Engineer: The target is a STAS-like domain-containing protein from Lactobacillaceae, possibly just one domain of it.

Target sequence: MKKIELSFDSSLRGLVGFSYGKENFKEQVENQVNSNFDEEIEIIFPDNITRIASSFTQGFFNKLISTYGYYDVIKHVTVKTQSDGLTRRVFKGLE

Starting minibinder: SDMEKYMAITKDLLAKGVPAFDIVEKIMAMMIAAGLSKEKAYKIQDEAIKWLHRQGFKDIGPVNN

Analyst: Every structure and binding outcome here comes from prediction, and none from measurement.

Engineer: The first trial is D to E at position 59, in a binder loop. The starting design has no reliable placement on the target, so D59 has no known partners. Should this replacement be avoided?

Analyst: Not necessarily; it's predicted to be neutral. E59 lies against the target's R13 and forms backbone hydrogen bonds with R13 and G14. Such bonds need no particular side chain, which may explain the tie. The parent sequence, our best so far, stays as it is.

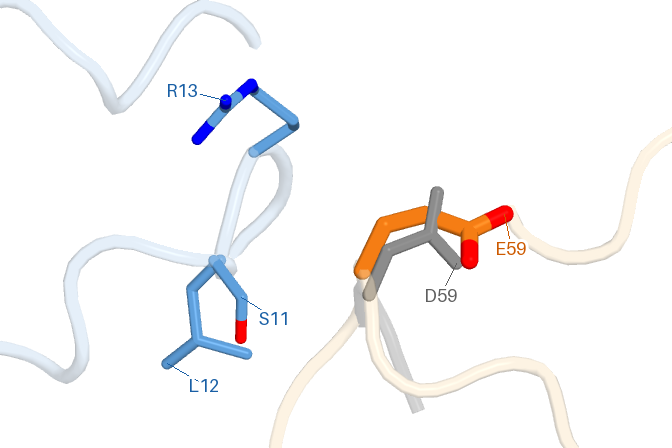
D to E at position 59 near target S11, L12 and R13, with the old side chain gray, the new one orange and target residues blue. Here and below, any dashes link polar atoms that lie close in one sampled model; the discussion ignores those that don't recur across predictions.

Engineer: Loop residue V63 also lacks known partners. What's your verdict on V to L at position 63: a help, a hindrance or neither?

Analyst: Neither, by the prediction. The larger hydrophobic side chain leaves the placement uncertain, so we keep valine.

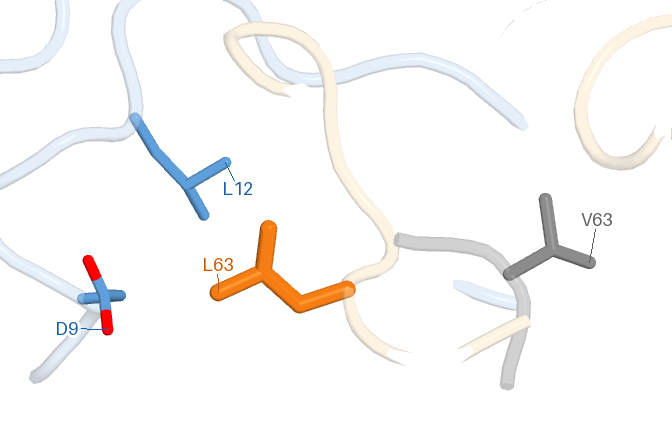
V to L at position 63 near target D9 and L12, with the old binder laid onto the new pose.

Engineer: In the binder's second helix, F21's contacts are likewise unknown. What's F to A at position 21 likely to do to binding?

Analyst: Likely diminish it, so F21 stays. Losing the ring removes a large hydrophobic surface, but with neither version reliably docked, no contact explains the drop.

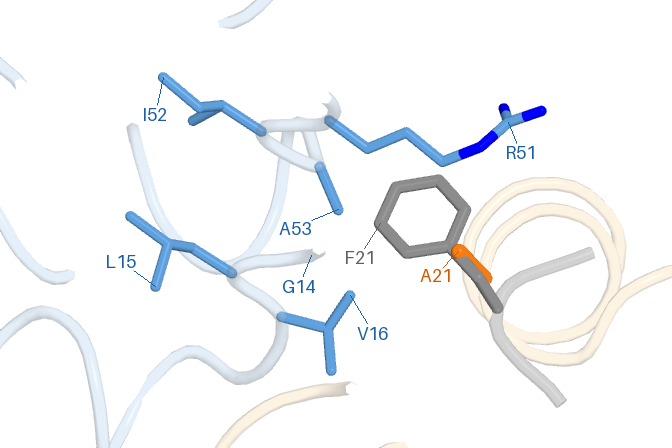
F to A at position 21, with target G14, L15, V16, R51, I52 and A53.

Engineer: Q45, in the binder's third helix, has no established contacts either. Is it true that Q to H at position 45 would leave binding unaffected?

Analyst: Yes, essentially unaffected in the prediction. Both side chains are polar, and the binder still finds no convincing position. Glutamine remains.

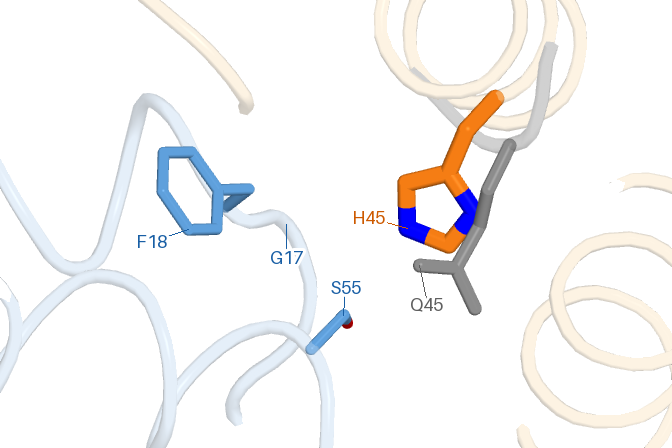
Q to H at position 45, with target G17, F18 and S55.

Engineer: Back to the binder's V63, still without a defined partner. Does V to S at position 63 strengthen the hold on the target?

Analyst: No, predicted binding stays roughly where it was. S63 rests against the target's L12, but that contact brings no clear advantage, and the parent sequence stands.

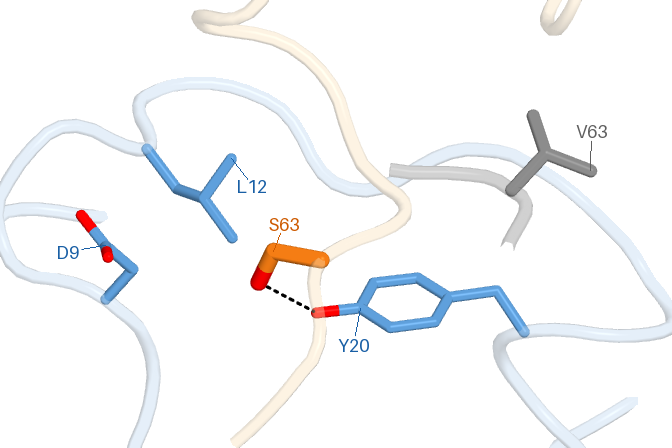
V to S at position 63 near target D9, L12 and Y20, with the old binder laid onto the new pose.

Engineer: With the binder's F21 still unplaced, does F to N at position 21 weaken or strengthen the association?

Analyst: It's predicted to weaken it, and the docking remains uncertain. Neither a small residue nor a polar one substitutes well, which suggests the hydrophobic ring matters. We keep F21.

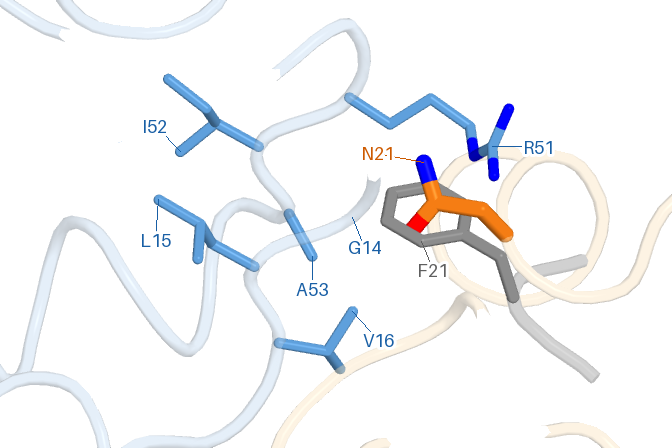
F to N at position 21, with target G14, L15, V16, R51, I52 and A53.

Engineer: I60 sits in the binder's loop, with no dependable contacts. Should I to F at position 60 be avoided?

Analyst: No, it boosts predicted binding. The binder now has a credible pose, with F60 against the target's G14 and V16. A flat ring probably suits this loop, since glycine leaves the backbone exposed and valine offers a hydrophobic partner. F60 joins the parent sequence.

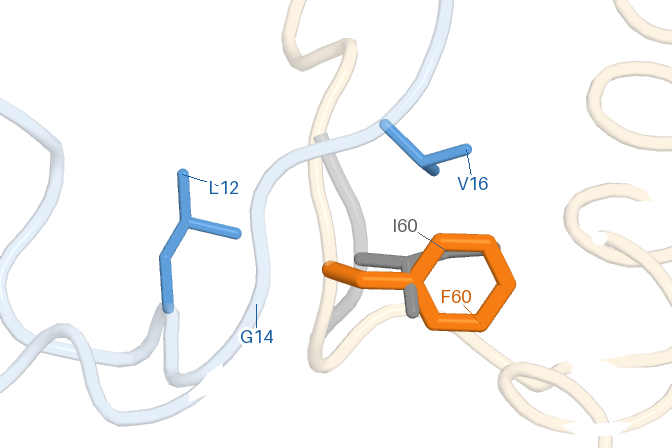
I to F at position 60, with target L12, G14 and V16.

Engineer: In this parent sequence, F21 nestles against the target's G14, L15, V16, R51 and A53. Is F to Y at position 21 a help, a hindrance or neither?

Analyst: A predicted hindrance, and the reliable pose is lost. Tyrosine adds only a hydroxyl, which may be crowded or lack a hydrogen-bonding partner there. Together with alanine and asparagine, it suggests a site that needs a bulky, wholly nonpolar side chain. F21 stays.

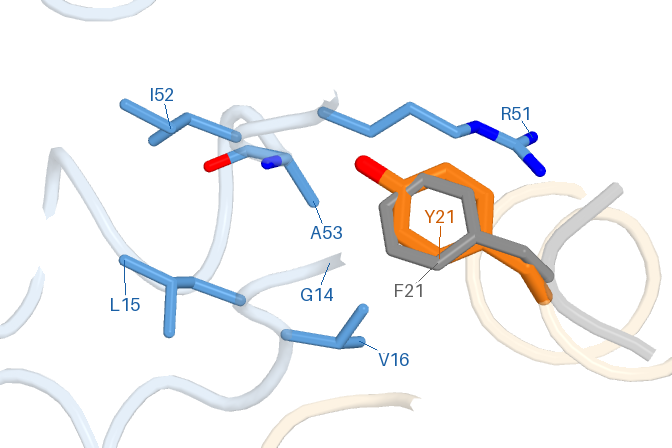
F to Y at position 21, with target G14, L15, V16, R51, I52 and A53.

Engineer: D46, in the binder's third helix, hydrogen-bonds to the target's S19. What's D to N at position 46 likely to do?

Analyst: Likely reduce binding. N46 makes no lasting target contact, and the binder's F21 loses touch with L15 and V16. Asparagine is similar in size but accepts hydrogen bonds less strongly, so the charged carboxylate may be what anchors this side. Aspartate is retained.

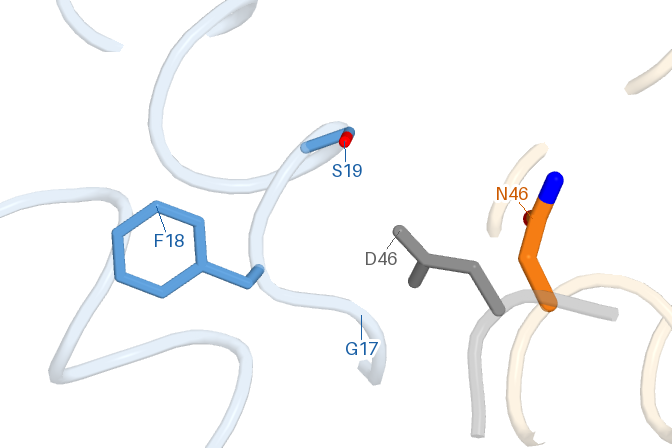
D to N at position 46, with target G17, F18 and S19.

Engineer: Again starting from D46 and its bond to the target's S19, would D to A at position 46 leave binding unaffected?

Analyst: No, binding is expected to drop. Alanine's methyl cannot hydrogen-bond and finds no stable partner, while the binder's F21 slips off the target's V16. Both replacements suggest that D46 helps seat the hydrophobic contacts elsewhere, so it stays.

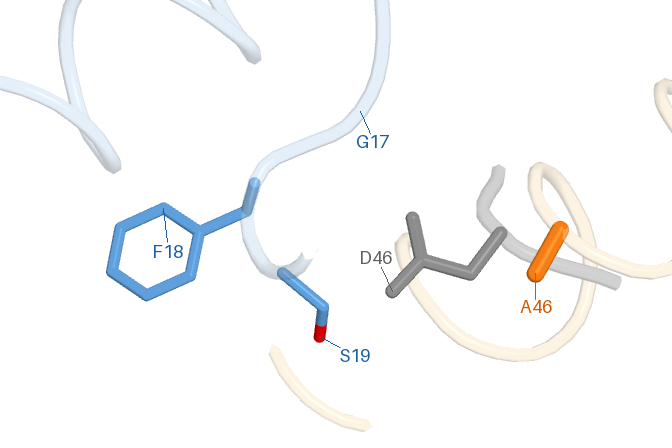
D to A at position 46, with target G17, F18 and S19.

Engineer: V24, in the binder's second helix, leans on the target's V16. Does V to L at position 24 strengthen the binder's grip?

Analyst: Yes, predicted binding strengthens greatly. L24 meets the same V16, so the gain involves no new partner for it. Leucine reaches farther and favors helices more than valine, so it plausibly fills the space better and steadies the helix. L24 is carried forward.

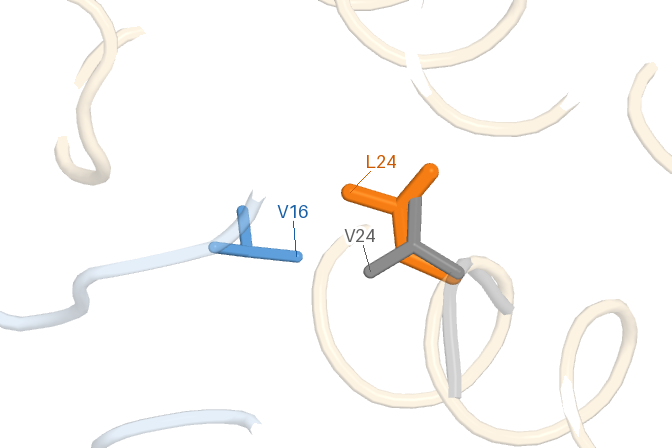
V to L at position 24, with target V16.

Engineer: Now that the binder's L24 lies against that target valine, does L to M at position 24 weaken or strengthen the association?

Analyst: It weakens it in the prediction. M24 still touches V16, so the contacts alone don't explain this. Perhaps leucine's branched tip fits more snugly than either short valine or slender, flexible methionine. We keep leucine.

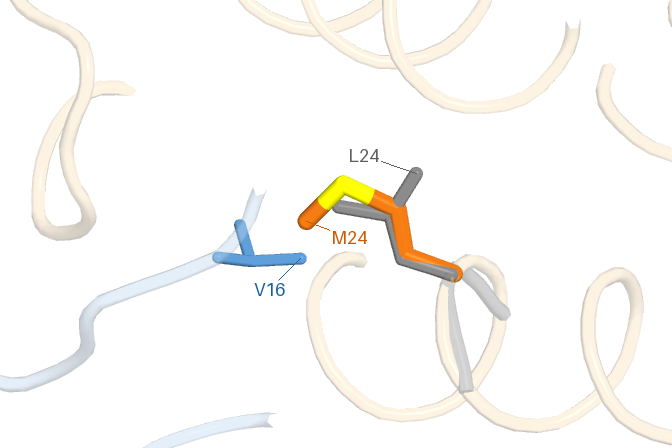
L to M at position 24, with target V16.

Engineer: K38, in the binder's third helix, only grazes the target's Q58. Should K to R at position 38 be avoided?

Analyst: Not necessarily; the computed effect is neutral. R38 gains a hydrogen bond to Q58, but at what seems to be the interface's edge, such a bond may do little more than replace one to water. Lysine stays.

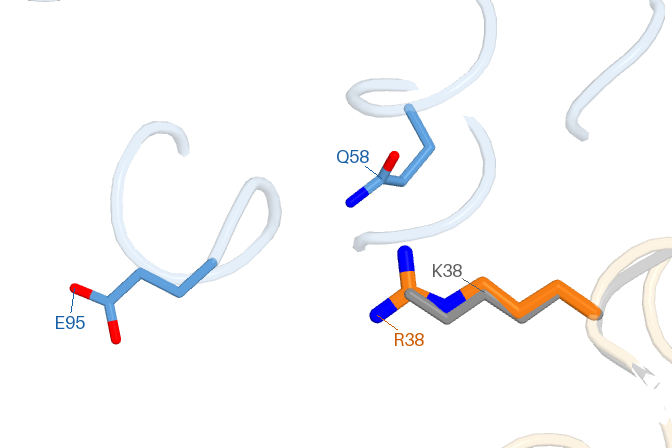
K to R at position 38, with target Q58 and E95.

Engineer: The binder's V63 now brushes the target's Y20. What's your verdict on V to R at position 63?

Analyst: Neither a help nor a hindrance, as modelled. R63 makes only glancing contact with the target's D9 and L12. Leucine, serine and arginine have each tied with valine, suggesting a tolerant position in these designs. The parent sequence is unchanged.

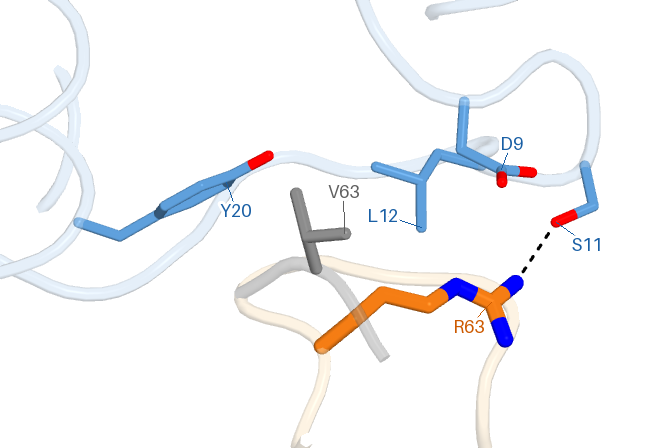
V to R at position 63, with target D9, S11, L12 and Y20.

Engineer: Next door in the binder's loop, P62 rests on the target's Y20. What's P to E at position 62 likely to do?

Analyst: Likely enhance binding, and by a large margin. E62 itself only skims the target's Y20 and E23, but its neighbors rearrange. The binder's D59 settles against R13, and V63 against S19 and E23. Meanwhile F60 loses its contact with the target's G14, and G61 loses its backbone hydrogen bond to that glycine.

Proline restricts the backbone, so removing it may let the loop lie better overall. That seems likelier than a direct benefit from glutamate's charge, though one replacement can't separate the two. E62 enters the parent sequence.

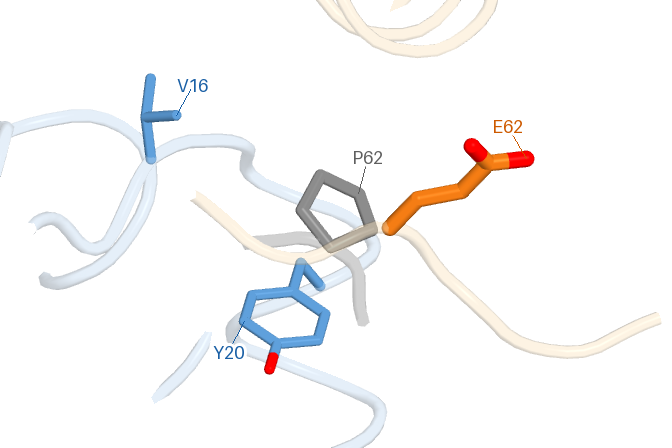
P to E at position 62, with target V16 and Y20.

Engineer: The binder's F60 now contacts just the target's V16. Is it true that F to W at position 60 would leave binding unaffected?

Analyst: No, predicted binding falls. W60 reaches both G14 and V16, so touching more of the target is no guarantee of a gain. The larger ring may crowd the loop, with phenylalanine fitting better than either isoleucine or tryptophan. F60 stays.

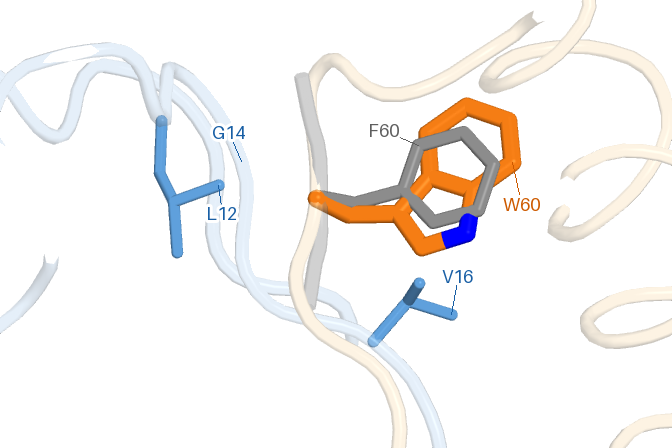
F to W at position 60, with target L12, G14 and V16.

Engineer: Which design comes out best overall?

Analyst: The one carrying I to F at position 60, V to L at position 24 and P to E at position 62. It's predicted to bind far better than the start, with a confidently modelled interface.

Final minibinder: SDMEKYMAITKDLLAKGVPAFDILEKIMAMMIAAGLSKEKAYKIQDEAIKWLHRQGFKDFGEVNN

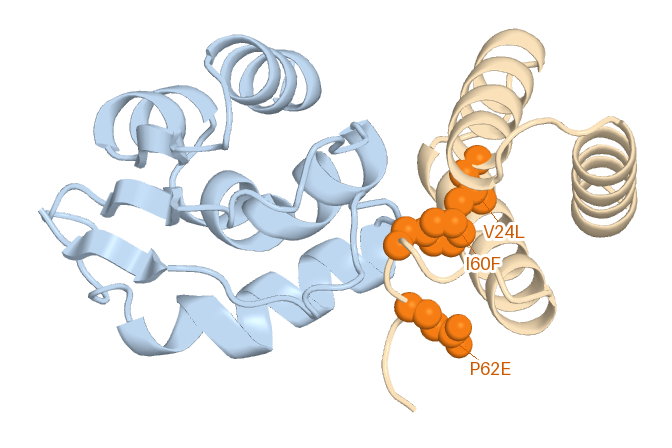
The final complex, with the target pale blue, the binder pale orange and side chains that differ from the start as orange spheres.

Engineer: So what does this target want from a binder?

Analyst: The predictions favor a well-fitted hydrophobic cluster around the target's V16, made of the binder's F21, L24, I49 and F60. Phenylalanine is preferred at 21 and 60, and leucine at 24. They also favor aspartate at 46, bonded to the target's S19.

Around that core, the binder's D22 and E25 form salt bridges with the target's R51, and Y42 lies against F18 and S55. Like I49, these were never varied, so their importance is untested. The binder's Q45 hydrogen-bonds to S55, though histidine tied with it before the pose was settled.

In the binder's loop, the predictions favor glutamate over proline at 62. There D59 pairs its backbone with the target's R13 and G14, V63 lies along S19, Y20 and E23, and N64 makes a backbone hydrogen bond to E23.

They disfavor small or polar residues at binder position 21, even tyrosine, along with valine or methionine at 24, loss of the carboxylate at 46, and isoleucine or tryptophan at 60. The replacements tried at 38, 59 and 63 make little predicted difference.